# Changing a minibinder against a Desulfovibrionales HIT-like protein

The target is a HIT-like protein from Desulfovibrionales.

Target sequence: MPIADSECIFCKIVAGEIPCAKVFESDTVLAFLDIAPVHPGHALVLPKDHHPTLMDIPPALGNDLFKALSAVGGAVMEATGADGLNLMQNNYEAAGQLVHHAHFHLIPRFADDGLKLWAQSSYETPDHMQKLAATIAGLLK

Starting minibinder: SNLFSENLSPEEIQKQYDNFVDLIKKLGEKNKLEEAGYTMAFAAVFFAGLGKKEPVAELFKILSKNMTKEEAKELLEEIIKLIQ

Folding the sequences together gives this model.
């Protein structure tokens, strides 16, 4: 039984209730073009089941998602003549997630497109970095 | 279904409109305005692609009742940009 949310537009697209510009479909994954693209060819790749964030996606879907991302990413670059490709996945409102159904952006990029990535910051001390790394590693146990 | 599928019957077009109304109403009533805005933008691109502007205006009126005037203005400007 698929996992769906009646209030999610991506679930309705997966169910065929709302149409999309589909570029890929398997039993577990759907990909279609973003209606408000960074550049034409900007695609969204998502599990068909409703999982709100990356951390909610069952690891068993990992191979299906990776195969789709790789294939669609290559096709996007070839079709658009892109010089590069961003893979981006946003979780929660603070990171810019608008639809709470996990989805991966494949964004074609061009050498002179004028878009910039995130500003960088620094650690106060090398000790701060090492302690934070230990804390994160400890939470994975 | 494909967004750019041609030859949709009037019945299919009405069904799509009803789906957007239901979804936009539910999202707006629950104050999920960012997701409702994305849904509205999706509907706008769909209907504009069919050459139909009346459904876009109707859906926008429905959603705007859950928004401040400034939020509605910002959404309208984004929609116009998308469907020029």
């Amino acid at each position: 039984m698929p996992i769906a949310d009646s209030e999610c537009i991506f679930c309705k697209i997966v169910a065929g209730e709302i149409p999309c510009a589909k570029v890929f479909e398997s039993d577990t994954v759907l990909a279609f073009l973003d209606i408000a693209p960074v550049h034409p060819g900007h695609a969204l790749v998502l599990p068909k089941d409703h999982h709100p964030t990356l951390m909610d996606i069952p690891p068993a879907l990992g191979n299906d998602l990776f195969k789709a991302l790789s294939a669609v990413g290559g096709a996007v670059m070839e079709a658009t003549g892109a010089d590069g490709l961003n893979l981006m996945q946003n979780n929660y409102e603070a990171a810019g997630q608008l639809v709470h159904h996990a989805h991966f952006h494949l964004i074609p990029r061009f050498a002179d497109d004028g878009l910039k990535l995130w500003a960088q910051s620094s650690y106060e001390t090398p000790d701060h970095m090492q302690k934070l790394a230990a804390t994160i590693a400890g939470l994975l146990k | 279904s494909n967004l750019f599928s041609e030859n949709l019957s009037p019945e299919e077009i009405q069904k799509q409109y009803d789906n957007f109304v239901d979804l936009i109403k539910k999202l707006g009533e629950k104050n999920k305005l960012e997701e409702a805005g994305y849904t509205m933008a999706f509907a706008a691109v769909f209907f504009a692609g069919l050459g139909k502007k009346e459904p876009v205006a109707e859906l926008f009126k429905i959603l705007s009742k859950n928004m401040t005037k400034e939020e509605a203005k910002e959404l309208l400007e984004e929609i116009i940009k998308l469907i020029q």

Every structure and outcome here is a computed prediction, and none has been checked by experiment.

## 1. N19R, E35K and A41Y

In the starting binder, N19 hydrogen-bonds to the backbone of target E17, E35 rests against target V99, and A41 grazes target I35. Would swapping the incumbent for this mutant improve our hit?

Prediction: No, a large setback. The mutant has no reliable pose, so the damage cannot be traced to any one change.

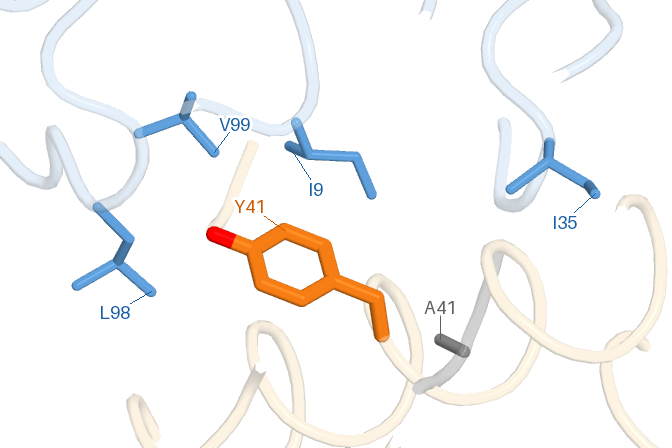
A41Y with target I9, I35, L98 and V99; close-ups show the old side chain in gray, the new in orange and target residues in blue. Here and below, any dashes link polar atoms that lie close in one sampled model; only those that persist from model to model count as bonds in the text.

## 2. F42M

Binder F42, in helix 2, lies against a hydrophobic patch of target I9, I13, I18, P19 and I35. Does F42M help, hurt or leave things unchanged?

Prediction: It hurts. Methionine keeps the target's I9, I13 and I35 but loses I18 and P19, and binder Q16 and E34 also shed contacts. A slim, flexible chain probably covers this patch less well than a ring.

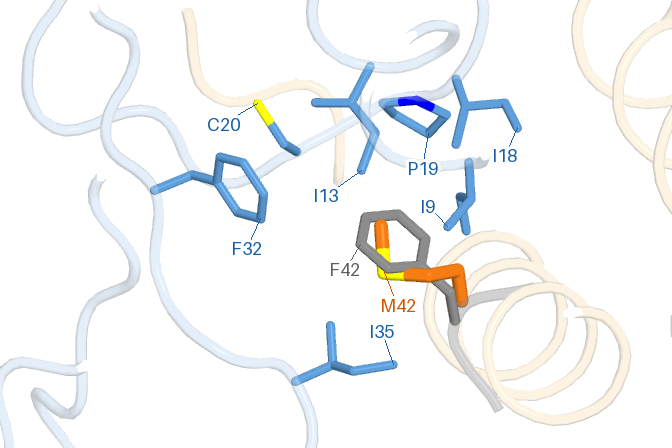
F42M with target I9, I13, I18, P19 and I35.

## 3. N2S, Y38A and V45A

Binder N2 only brushes target P19 and C20. In helix 2, Y38 meets target I9, F10, I35 and V99, while V45 touches I35. Could these changes cost the binder some grip?

Prediction: Yes, the modelled grip loosens sharply, and no dependable pose emerges. The two alanines plausibly leave hydrophobic surface uncovered, though neither is tested alone.

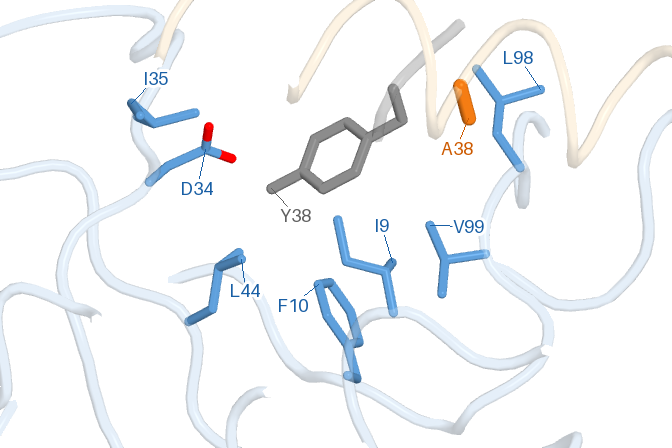
Y38A with target I9, F10, I35 and V99.

## 4. E35W

Binder E35, in helix 2, sits against V99 in a target loop. Is it true that E35W would impair recognition?

Prediction: True, recognition would be badly impaired. The model cannot place this mutant with confidence. Tryptophan may be too bulky here, or the acid may matter more than its modest contact suggests.

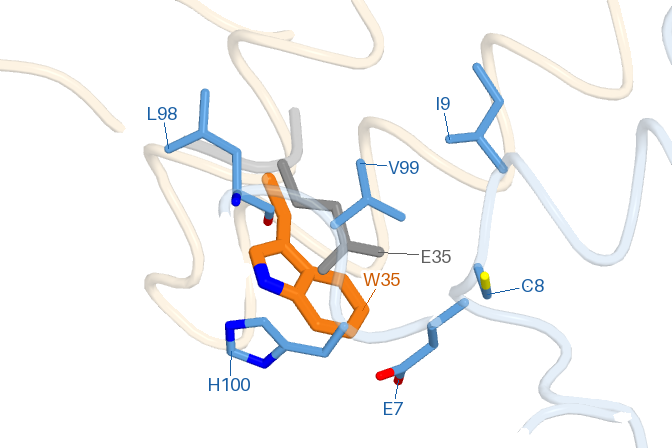
E35W with target L98, V99 and H100.

## 5. Y38L, T39Y and V45Y

All lie in binder helix 2: Y38 spans target I9, F10, I35 and V99, T39 touches I9, and V45 touches I35. Does this mutant gain or lose affinity against the incumbent?

Prediction: It loses a great deal of predicted affinity and has no trustworthy pose. Removing one ring and adding others in place of small residues may spoil the helix's fit, but the effects cannot be separated.

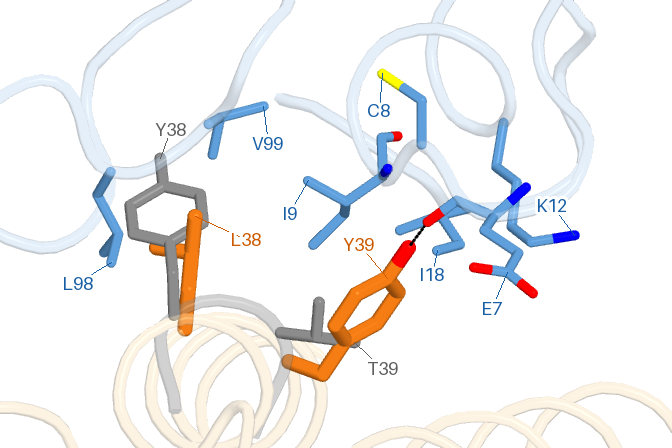
Y38L and T39Y with target E7, I9, L98 and V99.

## 6. F20M, K26L and L82F

In binder helix 1, F20 contacts target I18 and K26 contacts target E7; in helix 4, L82 meets target A36. Good idea or bad idea for binding?

Prediction: Bad idea; computed binding drops. M20 reaches target I18 and P19, and L26 stays on E7, but F82 only skims I35 and A36. Binder N19 gains packing against target E17, while binder Q16, E34 and E35 lose contacts. The changes may together unsettle the pose.

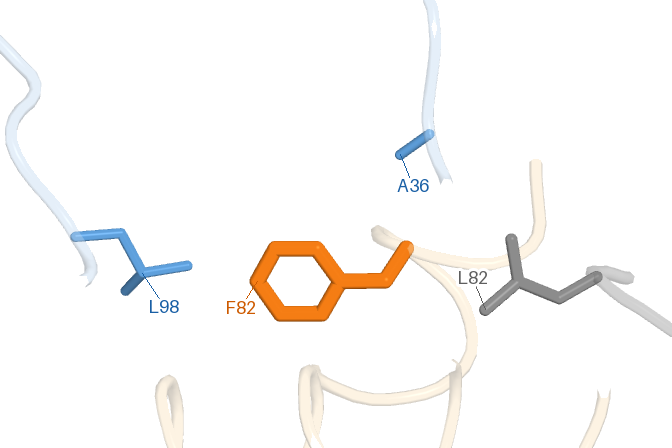
L82F with target A36 and L98, the old binder laid onto the new pose.

## 7. E34R

Binder E34, in helix 2, touches target L98 and E93, putting like charges close together. Would replacing the incumbent with E34R improve our hit?

Prediction: No, it's a lateral move, and the starting design stays. Arginine removes the repulsion and keeps L98, but forms no salt bridge with E93. Contacts shift along binder helix 1, where D22 now pairs with target K12. Relieving the repulsion is apparently not enough.

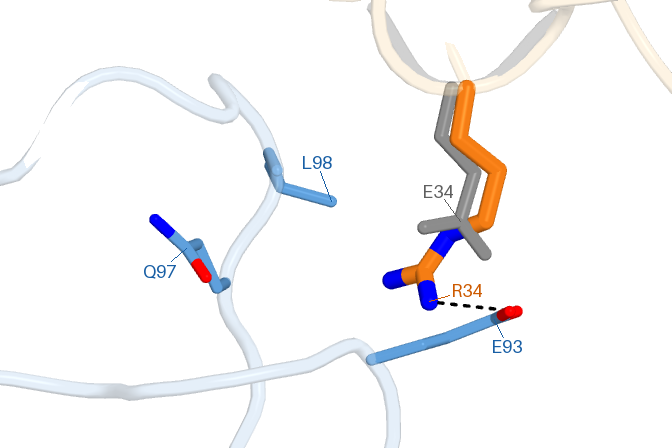
E34R with target E93, Q97 and L98.

## 8. F4M, N19R and E34D

Binder F4, in the opening loop, touches target A21. N19 bonds to the target backbone at E17, and E34 lies against target E93 and L98. Helpful, harmful or neutral?

Prediction: Very harmful, with no credible pose. N19R also appears in mutant 1, which makes it a suspect, but both times it has company.

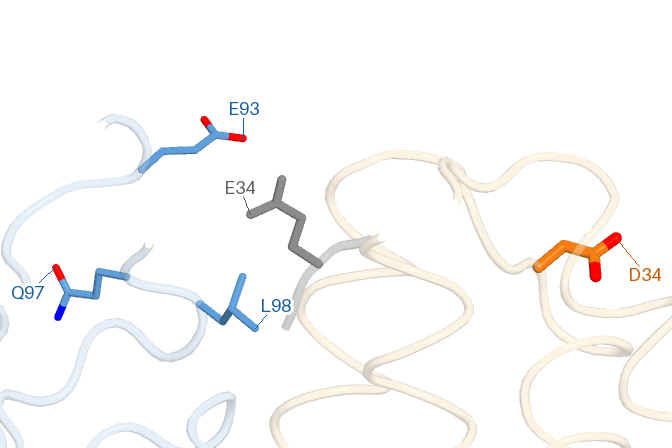
E34D with target E93, Q97 and L98, the mutant laid onto the earlier design's pose.

## 9. L27V

Binder L27, in helix 1, presses against target E7, which also forms salt bridges with binder K30 and K32. Could L27V weaken the binder's hold?

Prediction: Yes, the expected hold weakens greatly, and the pose becomes uncertain. Valine is shorter and less comfortable in a helix, so it may disturb the arrangement around E7. The lone target contact hardly explains so large an effect.

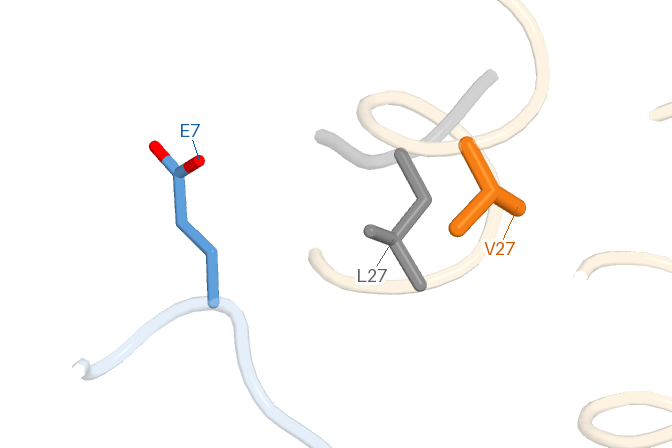
L27V with target E7.

## 10. N2F, N19Y and Y38V

Binder N2 skims target P19 and C20, N19 bonds to the backbone of target E17, and Y38 covers target I9, F10, I35 and V99. True or false: this mutant would impair recognition?

Prediction: True, severely so. No convincing complex forms. Shrinking Y38 is a plausible cause, as in mutants 3 and 5, though the other changes could contribute.

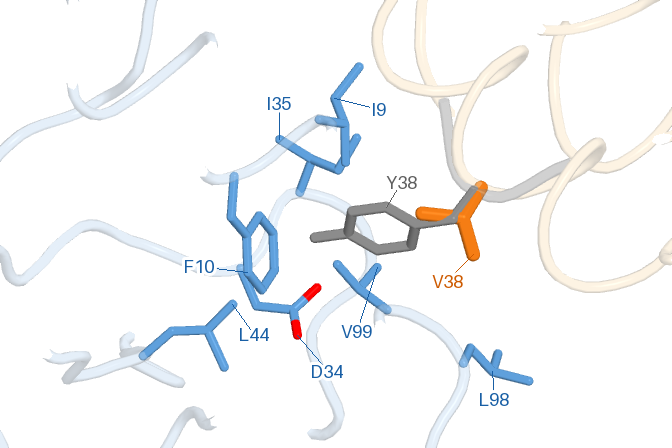
Y38V with target I9, F10, I35 and V99.

## 11. L3M, E35L and L82V

Binder L3, in the opening loop, lies on target P19 and C20. E35 meets target V99, and L82 meets target A36. Does affinity rise or fall relative to the incumbent?

Prediction: Modelled affinity falls steeply, leaving no reliable pose. Losing the acid at binder position 35 may contribute, but this mutant cannot establish that.

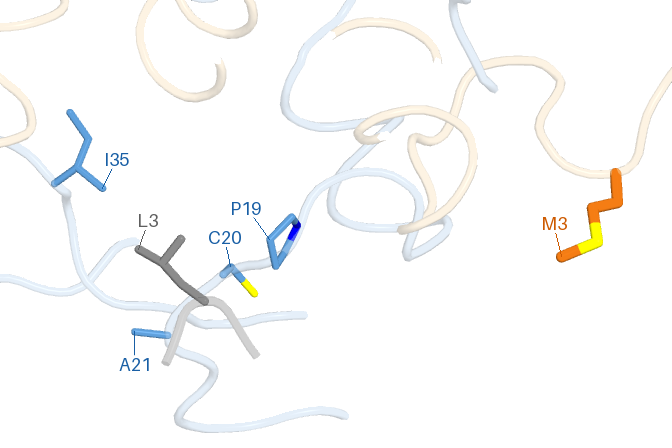
L3M with target P19, C20 and A21, the mutant laid onto the earlier design's pose.

## 12. Y38H

Binder Y38 occupies the nonpolar surface formed by target I9, F10, I35 and V99. Is histidine there a good idea for binding?

Prediction: Bad idea; predicted binding collapses, and the model finds no secure placement. This time position 38 changes alone. Histidine is aromatic but smaller and more polar, suggesting that the site needs tyrosine's size and hydrophobic face.

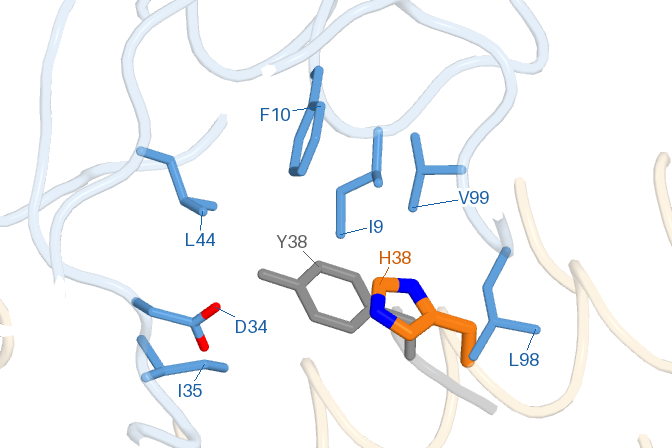
Y38H with target I9, F10, I35 and V99.

## 13. F42Y

The ring of binder F42 contacts target I9, I13, I18, P19 and I35. Would trading the incumbent for F42Y improve our hit?

Prediction: Yes, an improvement, and F42Y becomes the incumbent. Tyrosine keeps the isoleucine contacts and now hydrogen-bonds to the backbone of target P19. It likely succeeds by preserving the ring that methionine lacked while giving its hydroxyl a partner.

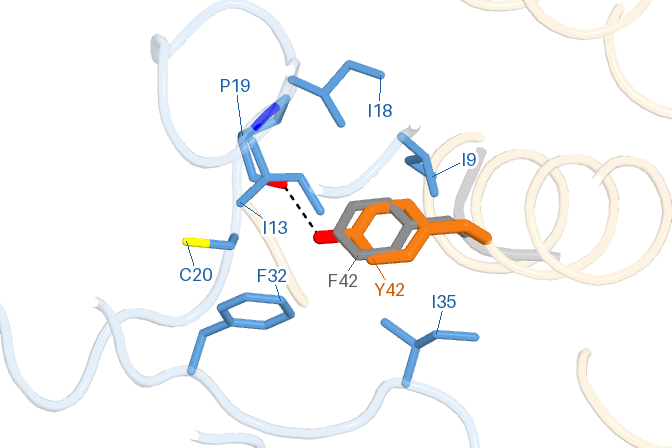
F42Y with target I9, I13, I18, P19 and I35.

## 14. E35D

Binder E35 rests on target V99, and aspartate carries the same charge on a shorter chain. Does E35D help, hurt or make no difference?

Prediction: It hurts. D35 leaves V99 and hydrogen-bonds to the backbone of target L98 and to H100, including its backbone. The new bonds apparently do not compensate. With tryptophan also faring poorly, glutamate's combination of length and charge may be what fits.

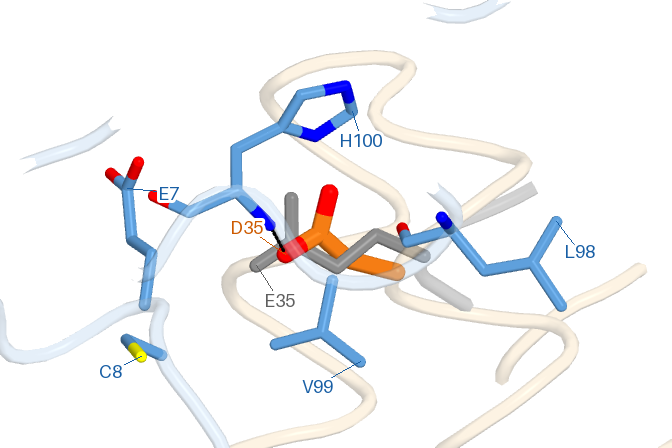
E35D with target L98, V99 and H100.

## 15. F4P

In the incumbent, binder loop residue F4 lies against target P19 and C20. Could F4P cost some grip?

Prediction: No, the computed grip stays about as before, and the incumbent remains. Proline makes no lasting target contact, but binder N2 gains a backbone-to-backbone hydrogen bond with C20. The loop seems able to trade one contact for another.

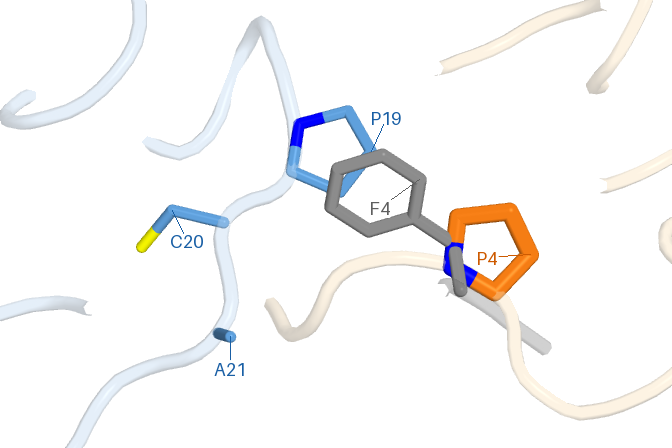
F4P with target P19, C20 and A21.

## 16. Q16I

Binder Q16, in helix 1, hydrogen-bonds to the backbone of target E17. Is it true that Q16I would impair recognition?

Prediction: Not true; recognition would improve, and Q16I joins F42Y in the incumbent. Isoleucine gives up the bond and nestles against target P19. Covering that nonpolar ring is probably worth more than a hydrogen bond that water can also supply.

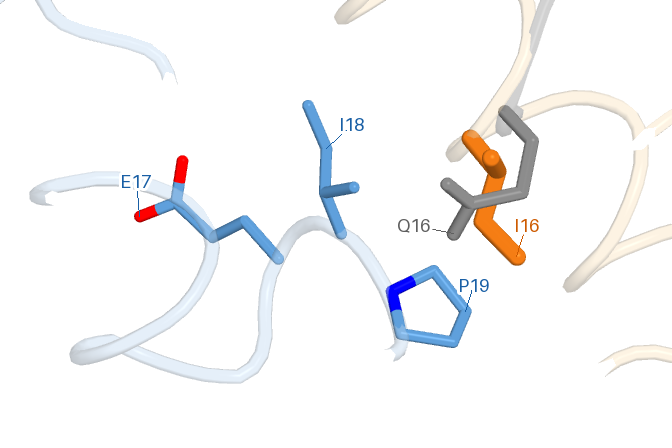
Q16I with target E17, I18 and P19.

## 17. L3Q, E34K and A41K

Binder L3 now touches target A21, E34 rests on target L98 near the like-charged E93, and A41 grazes target I35. Does this mutant gain or lose affinity?

Prediction: It gains predicted affinity, and all the changes carry forward. Q3 hydrogen-bonds to the backbone of target K22, K34 keeps L98 and forms a salt bridge with E93, and K41 still only grazes I35. Binder N19 and L23 also gain contacts with target K12 and C8, respectively.

The salt bridge, which arginine never made, is an appealing explanation, but no change is isolated here.

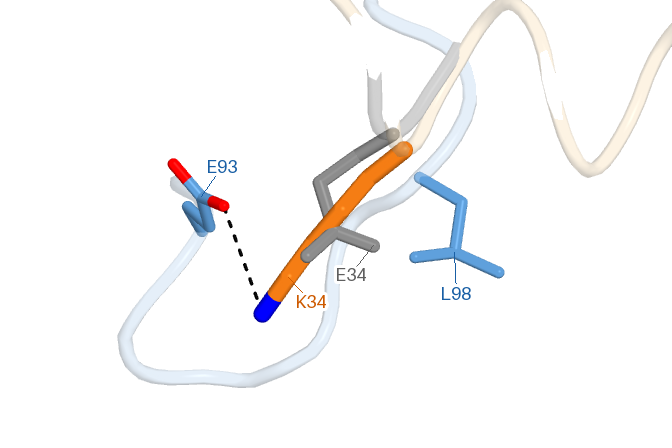
E34K with target E93 and L98.

## 18. F46Y

Binder F46, in helix 2, leans on target P19. Is F46Y a good idea or a bad one for binding?

Prediction: Neither, really. Modelled binding holds steady, so F46 stays. Tyrosine meets P19 too, but its hydroxyl finds no target partner, which probably explains why it adds nothing.

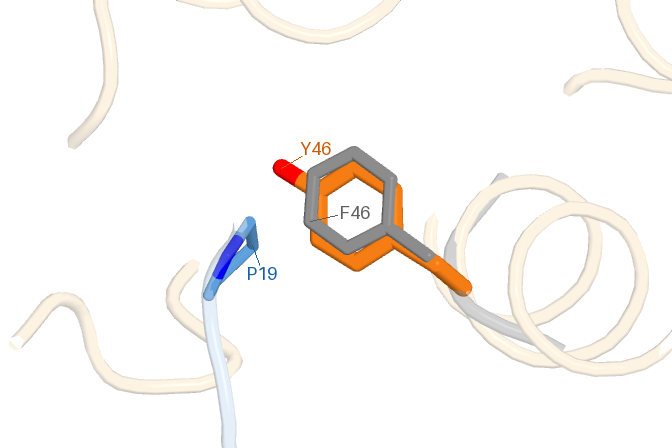
F46Y with target P19.

## What this target wants

The best design is mutant 17, carrying L3Q, Q16I, E34K, A41K and F42Y. It is predicted to be far better than the start, with a confidently modelled interface.

Final sequence: SNQFSENLSPEEIQKIYDNFVDLIKKLGEKNKLKEAGYTMKYAAVFFAGLGKKEPVAELFKILSKNMTKEEAKELLEEIIKLIQ

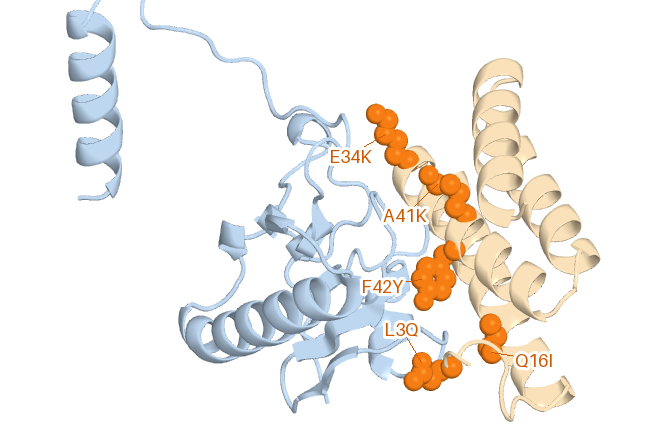
The final complex, with the target pale blue, the binder pale orange and side chains that differ from the start as orange spheres.

The predictions favor large aromatic rings on binder helix 2. Y38 covers target I9, F10, L98 and V99, while Y42 covers I9, I13, I18 and I35 and bonds to the P19 backbone. Target P19 also suits nonpolar neighbors: isoleucine at binder position 16 and either phenylalanine or tyrosine at 46.

Around target E7, they favor keeping binder L27 beside the salt-bridging K30 and K32. Binder position 35 does best as glutamate, against target V99. Lysine at 34 complements target E93, although its benefit appears only alongside Q3 and K41. Position 4 is more forgiving and accepts proline.

The changes to avoid, by these predictions, are a smaller side chain at binder position 38, methionine at 42, valine at 27, and tryptophan or aspartate at 35. Extra hydrogen bonds look most useful when the existing packing survives.